Designing a nanobody against the helical face of LuxU

The surface this nanobody covers on LuxU, a phosphorelay protein from Vibrio, is almost entirely helical. Leucines, isoleucines and phenylalanines form a hydrophobic patch, accompanied by glutamates, serines and a histidine. Every structure and outcome here reflects a computer model's picture of the interface rather than an experiment.

Target sequence: MREWINQSQIDVLAKEIGAENIPLLLNIFVDELNAYQRRLRSEPHANQREYLQEISHALKSSAASFGAERLRGKAIELDRLAHTDLTFDLAYEVEQMLELLGQTHQRYLQLVD

Starting nanobody: QVQLQESGGGLVQAGGSLRLSCAASGNTSSIRSEGWYRQAPGKEREFVASIIGRGNTIYADSVKGRFTISRDNAKNTVYLQMNSLKPEDTAVYYCAVGDTELTLGPRDYDYWGQGTQVTVSS

Predicted complex (target, then binder):
């Protein structure tokens, strides 16, 4: 079962880079999620597939580092699908990613407040 | 593809200073994050310092106050200024770059240099 926030992964990160750095990094992650959500909403339709691929690639790494397991799972799925030309319901996938970005952002924002 | 070339390592007495350089070439416009790691004999590779996304710098506790990471975008070069060196700082130092703004774990970096030896004698 995928968690919204895997605290064990955040603890691993803290051990690797120093716990004093974690508040700054969490705030950067929160800002990243907000920026992705805002741009994905405003991105012209002709560019949405490329942008969705771009953020899915970035989120595979950042969501993993911060333990955002549901978002990470979707990012991996979309990255795999983007390498095919099979039927790809872009509007549906954009809507799903926007929902995951929003839910993840809300939870991590509460974590840093 | 990005290629990284470290330089500036060597032998120095405790209390001394060294400046490491990491010059990047190739598709350098894809670089979003840069970091330094080190590996002493018999130990796991460990985090030293990084520059992430917005130009924020982070440091491992063991080097904070002694080491400074910086970047010269015009030269596509990242520096690690190491002051007040201790024998415990002896290691091979590796630079690494990633194509995402929050690349933090060693397994998340896409490109690594070959390493440069730093030896601090007591």
């Amino acid at each position: 079962m995928r968690e919204w926030i895997n605290q064990s992964q955040i603890d691993v990160l803290a051990k690797e880079i120093g716990a004093e750095n974690i508040p700054l990094l969490l705030n950067i992650f929160v800002d990243e999620l907000n920026a992705y959500q805002r741009r994905l909403r405003s991105e012209p339709h002709a560019n949405q597939r490329e942008y969705l691929q771009e953020i899915s690639h970035a989120l595979k790494s950042s969501a993993a580092s911060f333990g955002a397991e549901r978002l990470r799972g979707k990012a991996i799925e979309l990255d795999r699908l983007a390498h095919t030309d099979l039927t790809f319901d872009l509007a549906y996938e954009v809507e799903q990613m926007l929902e995951l970005l929003g839910q993840t952002h809300q939870r991590y924002l509460q974590l840093v407040d | 593809q990005v290629q990284l070339q470290e330089s500036g390592g060597g032998l120095v007495q405790a209390g001394g200073s060294l400046r490491l350089s990491c010059a990047a070439s190739g598709n350098t416009s894809s670089i979003r994050s840069e970091g330094w790691y080190r590996q002493a004999p018999g130990k796991e590779r460990e985090f030293v310092a990084s520059i992430i996304g917005r130009g924020n710098t982070i440091y491992a506790d063991s080097v904070k106050g002694r080491f400074t990471i910086s970047r010269d975008n015009a030269k596509n070069t990242v520096y690690l200024q190491m002051n007040s060196l201790k024998p415990e700082d002896t290691a091979v130092y590796y630079c690494a770059v990633g194509d995402t703004e929050l690349t933090l774990g060693p397994r998340d970096y896409d490109y690594w240099g070959q390493g440069t030896q730093v030896t601090v004698s007591s």

Residues are numbered sequentially along each chain, not by an antibody scheme. All changes are in the binder, and each mutant is compared with the parent, the best design so far.

We begin in CDR3 with D99R/T100K. D99 hydrogen-bonds to target H57, while T100 rests against target H57 and A58. Predicted binding is weaker. K100 finds a hydrogen bond to target S61, but R99 has no stable partner. Losing the histidine contacts may be the cost, though the changes are not separated.

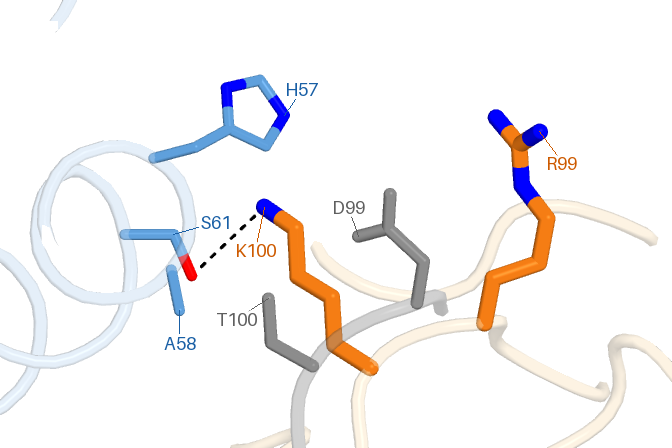
D99R/T100K beside target H57, A58 and S61, with old side chains gray, new ones orange and target residues blue. Dashes in these pictures mark polar contacts in a single prediction; the description keeps to bonds found in a majority of the models.

L102I alters a CDR3 leucine nestled against target I28, F29, S62 and F66. This mutant is expected to be a weaker binder. Isoleucine no longer reaches target F29. The two side chains are equally large, so branching nearer the backbone probably spoils the fit.

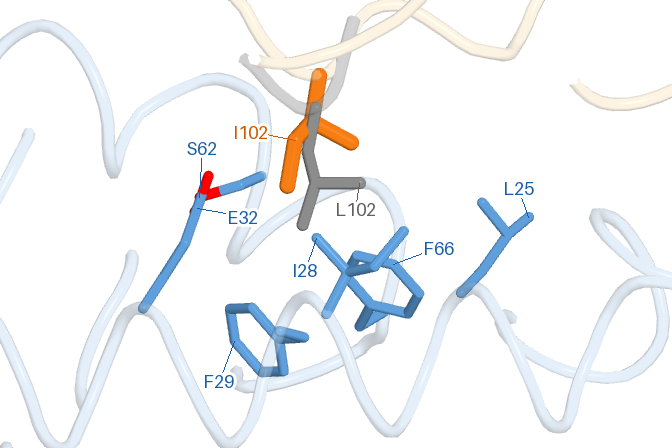
L102I among target I28, F29, S62 and F66.

L102V/G105P shortens that leucine and replaces a CDR3 glycine that grazes target E16. Predicted binding weakens. Valine loses target S62, proline makes only glancing contacts, and binder D99 loses its hydrogen bond. Poorer packing, a stiffer loop or both could be responsible.

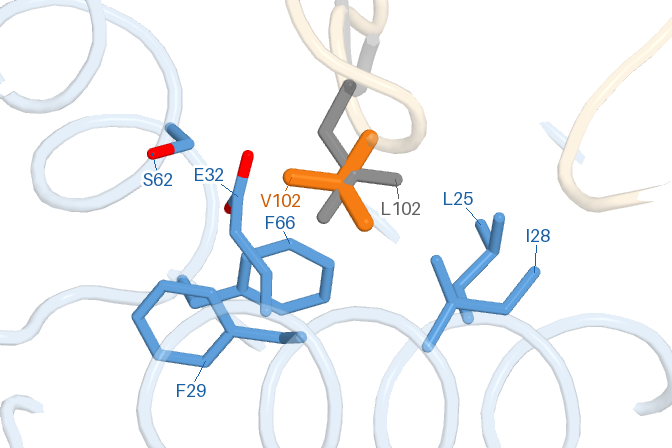
L102V among target I28, F29, S62 and F66.

Y59V/P106E spans two loops. In CDR2, Y59 has a backbone hydrogen bond with target N21; in CDR3, P106 has no lasting contact. Predicted binding is stronger, and this mutant becomes the parent. V59 keeps the bond, while E106 gains a backbone hydrogen bond with target E16. That gain may outweigh bringing two negative charges together, although this pair alone cannot assign the credit.

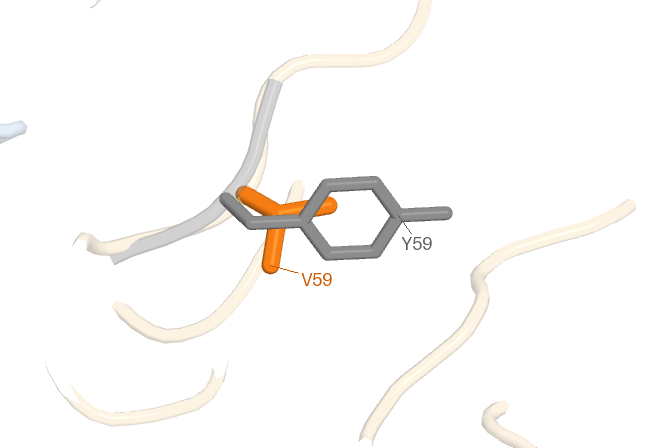
Y59V, with no target residue near enough to show.

D99E lengthens the side chain bonded to target H57 while preserving its charge. The result is weaker predicted binding. Glutamate makes no steady contact, suggesting that this site needs aspartate's geometry and that negative charge is not enough.

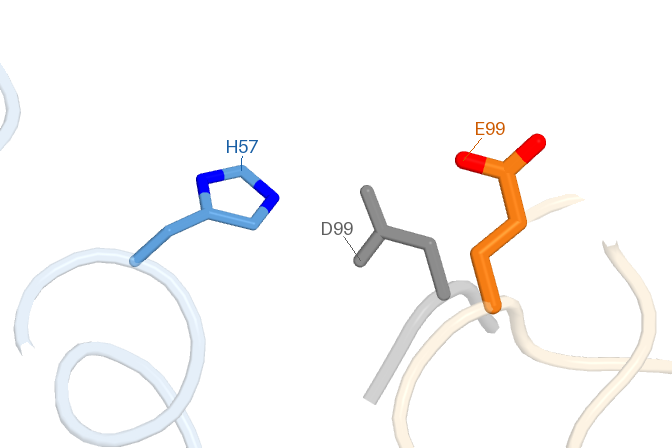
D99E beside target H57.

G105L adds a side chain where glycine only brushes target E16 and S65. The mutant is expected to be a stronger binder and is carried forward. Leucine lies against target L13 and S65, probably filling space that glycine leaves empty.

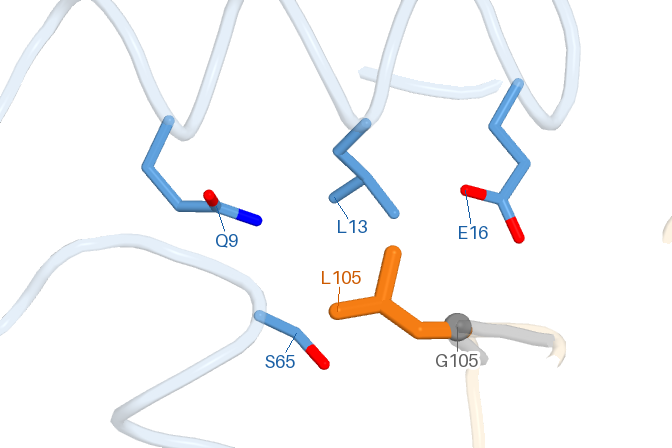
G105L with target Q9, L13, E16 and S65.

L102I/D108N revisits the leucine on the hydrophobic patch and neutralizes CDR3's D108, which in this parent hydrogen-bonds to target S61. Predicted binding is much weaker. I102 gains a backbone bond with target S61 but leaves target I28 and F29, and N108 loses the aspartate's bond. New framework contacts with target E16 suggest that the binder shifts, and either change may contribute.

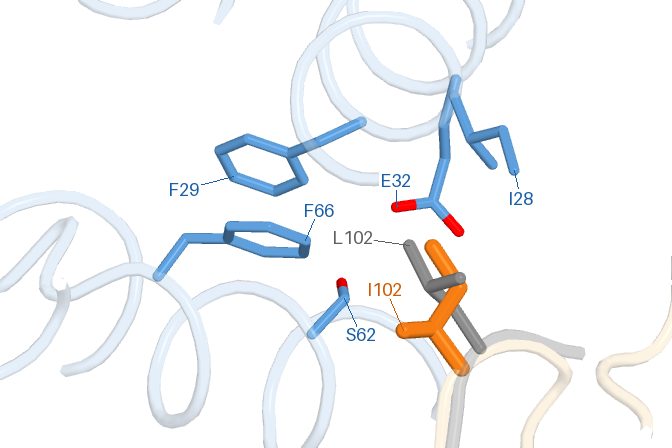
L102I near target I28, F29, S62 and F66.

E106N removes the charge from the residue that has a backbone bond with target E16. We get a weaker predicted binder. The repulsion is gone, but so is the bond, and asparagine finds no other steady contact. The side chain may influence how the backbone lies.

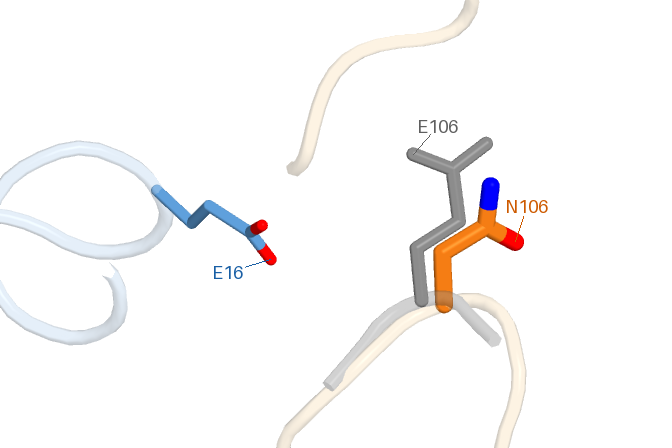
E106N beside target E16.

In CDR2, N56Y/T57A replaces an asparagine touching target I28 and a threonine with no regular partner. Predicted binding is about the same, so the parent stays. Tyrosine covers target L24 as well as I28, and alanine remains out of contact. The extra packing brings no evident benefit.

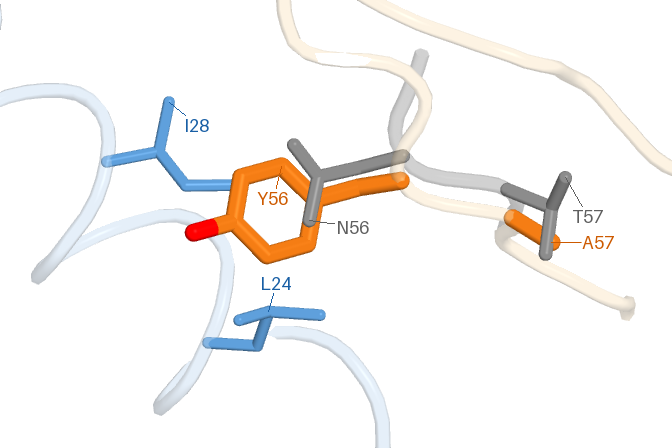
N56Y/T57A with target L24 and I28.

E106Y puts an aromatic ring in place of the glutamate next to target E16. This mutant is expected to be a far weaker binder. Tyrosine settles against target S61, the backbone bond with target E16 disappears, and binder D108 loses its bond to target S61. The ring seems to rearrange the loop at its neighbor's expense.

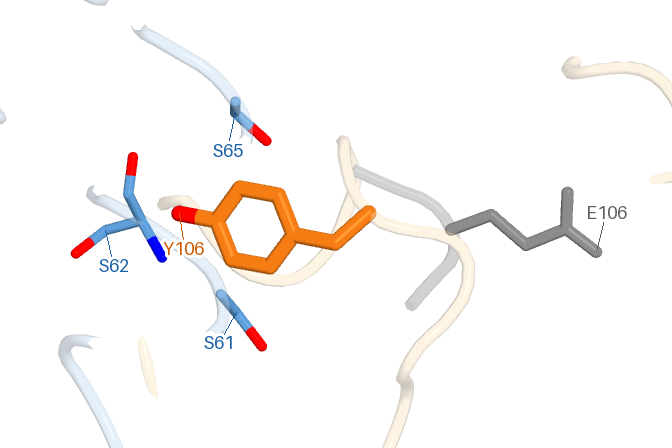
E106Y near target S61, S62 and S65, with the old binder overlaid on the new pose.

I52F/L102W enlarges CDR2's I52, which touches target I28, and the leucine lying on target I28, F29, S62 and F66. Predicted binding is weaker. F52 adds target L25 and W102 adds target E32, but binder D99 and T100 let go of target H57 and A58. Added bulk plausibly lifts that stretch of CDR3 away.

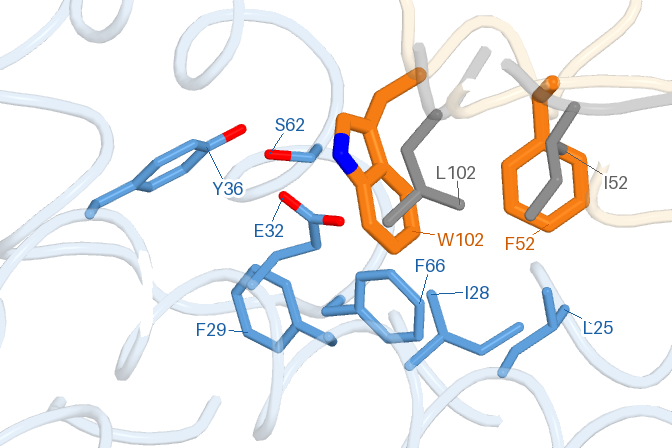
I52F/L102W with target L25, I28, F29, E32 and F66.

D99G/L104R removes the side chain bonded to target H57 and replaces a CDR3 leucine seated against target L13, L25, S65 and F66. Binding is predicted to be far weaker. Glycine loses the histidine, and arginine retains only target L13 and L25. A charge among hydrophobic residues probably compounds the lost hydrogen bond.

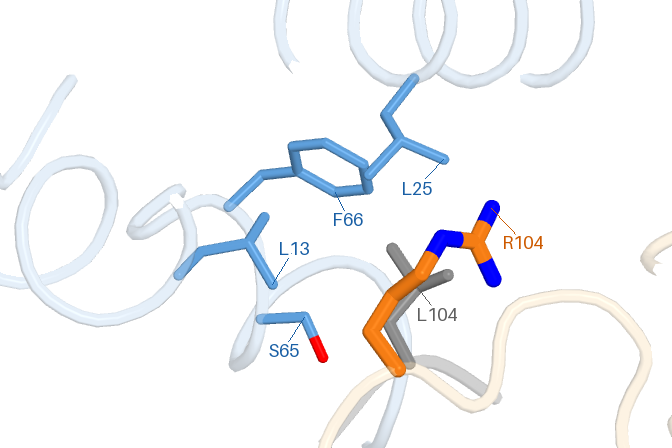
L104R among target L13, L25, S65 and F66.

L104A trims the same leucine on its own. The mutant is expected to be a weaker binder. Alanine merely skims the surface and no longer meets target L25 or F66, which suggests that this site needs hydrophobic bulk.

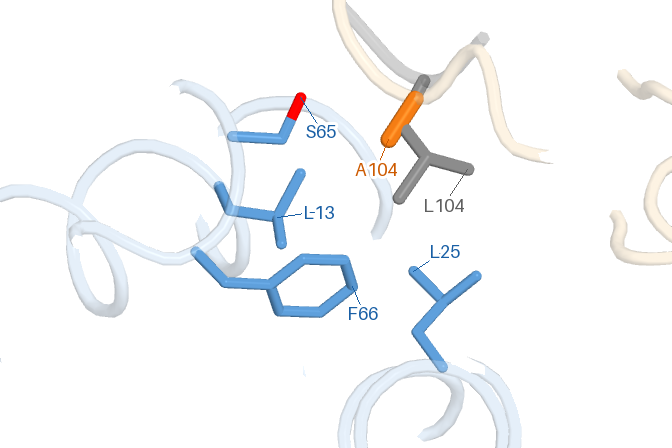
L104A among target L13, L25, S65 and F66.

G53S changes a CDR2 glycine that has no consistent contact. Predicted binding is essentially unchanged, and the parent is kept. Serine only just reaches target I28, apparently too lightly to matter.

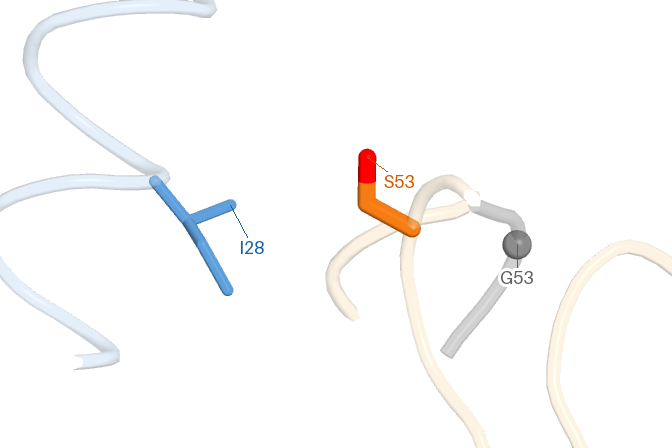
G53S beside target I28.

V59Y restores the original tyrosine at the backbone bond with target N21. Predicted binding holds level, so valine stays. The bond survives with either side chain, pointing to P106E as the source of the earlier gain.

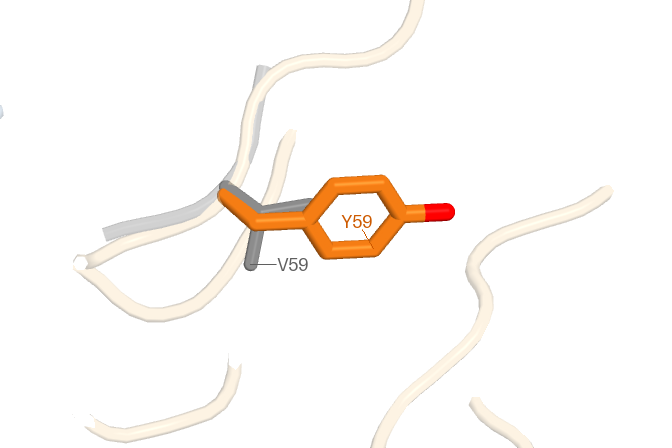
V59Y, with no target residue near enough to show.

S29F/L105Q changes a CDR1 serine with no stable contact and the leucine resting on target L13 and S65. Predicted binding is stronger, and both changes are kept. Glutamine preserves that packing and hydrogen-bonds to target E16 and S65, although binder D108 loses its bond to target S61. Binder F29 stays out of contact. Glutamine's amide is the likelier cause, but neither change is tested alone.

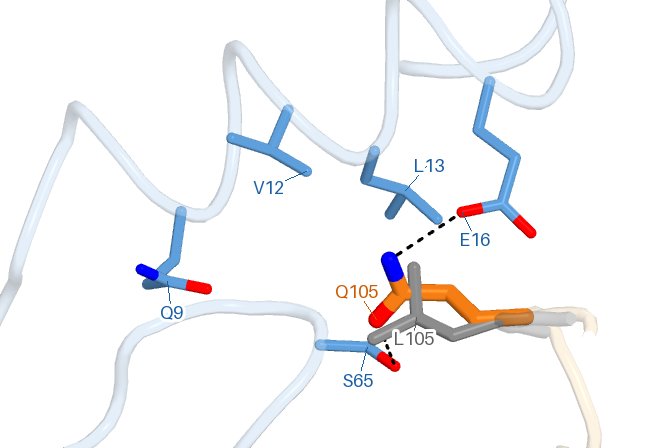
L105Q with target L13, E16 and S65.

The best design overall carries S29F/Y59V/G105Q/P106E. Its interface is modelled with confidence, and it is expected to be a much stronger binder than the start.

Final nanobody: QVQLQESGGGLVQAGGSLRLSCAASGNTFSIRSEGWYRQAPGKEREFVASIIGRGNTIVADSVKGRFTISRDNAKNTVYLQMNSLKPEDTAVYYCAVGDTELTLQERDYDYWGQGTQVTVSS

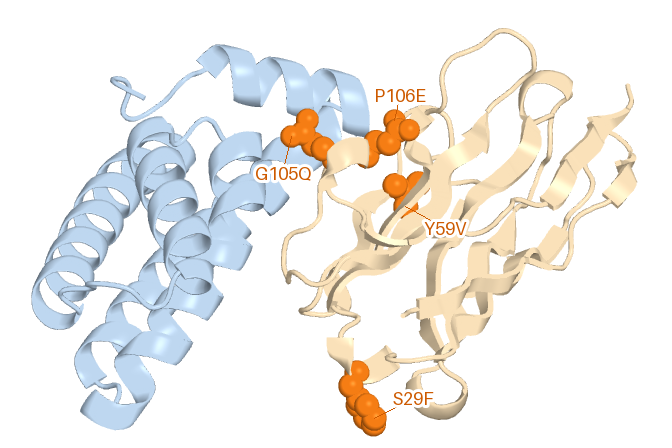
The final complex, with the target pale blue, the binder pale orange and side chains that differ from the start as orange spheres.

The predictions favor an interface led by CDR3. They prefer leucines at binder positions 102 and 104 for the hydrophobic patch, and aspartate at 99 for target H57. Position 105 benefits from a side chain that packs against target L13 and S65, apparently best when it can also form hydrogen bonds. At 106, glutamate does best of those tried, despite nearby target E16. Binder I52 and I58 supply further packing and framework K64 forms a salt bridge with target E20, while binder positions 53, 56, 57 and 59 tolerate the changes tested.

The predictions argue against beta-branching at 102, a small or positive residue at 104, replacing D99, and asparagine or especially tyrosine at 106. Larger side chains are not favored when their new contacts come at the cost of existing hydrogen bonds.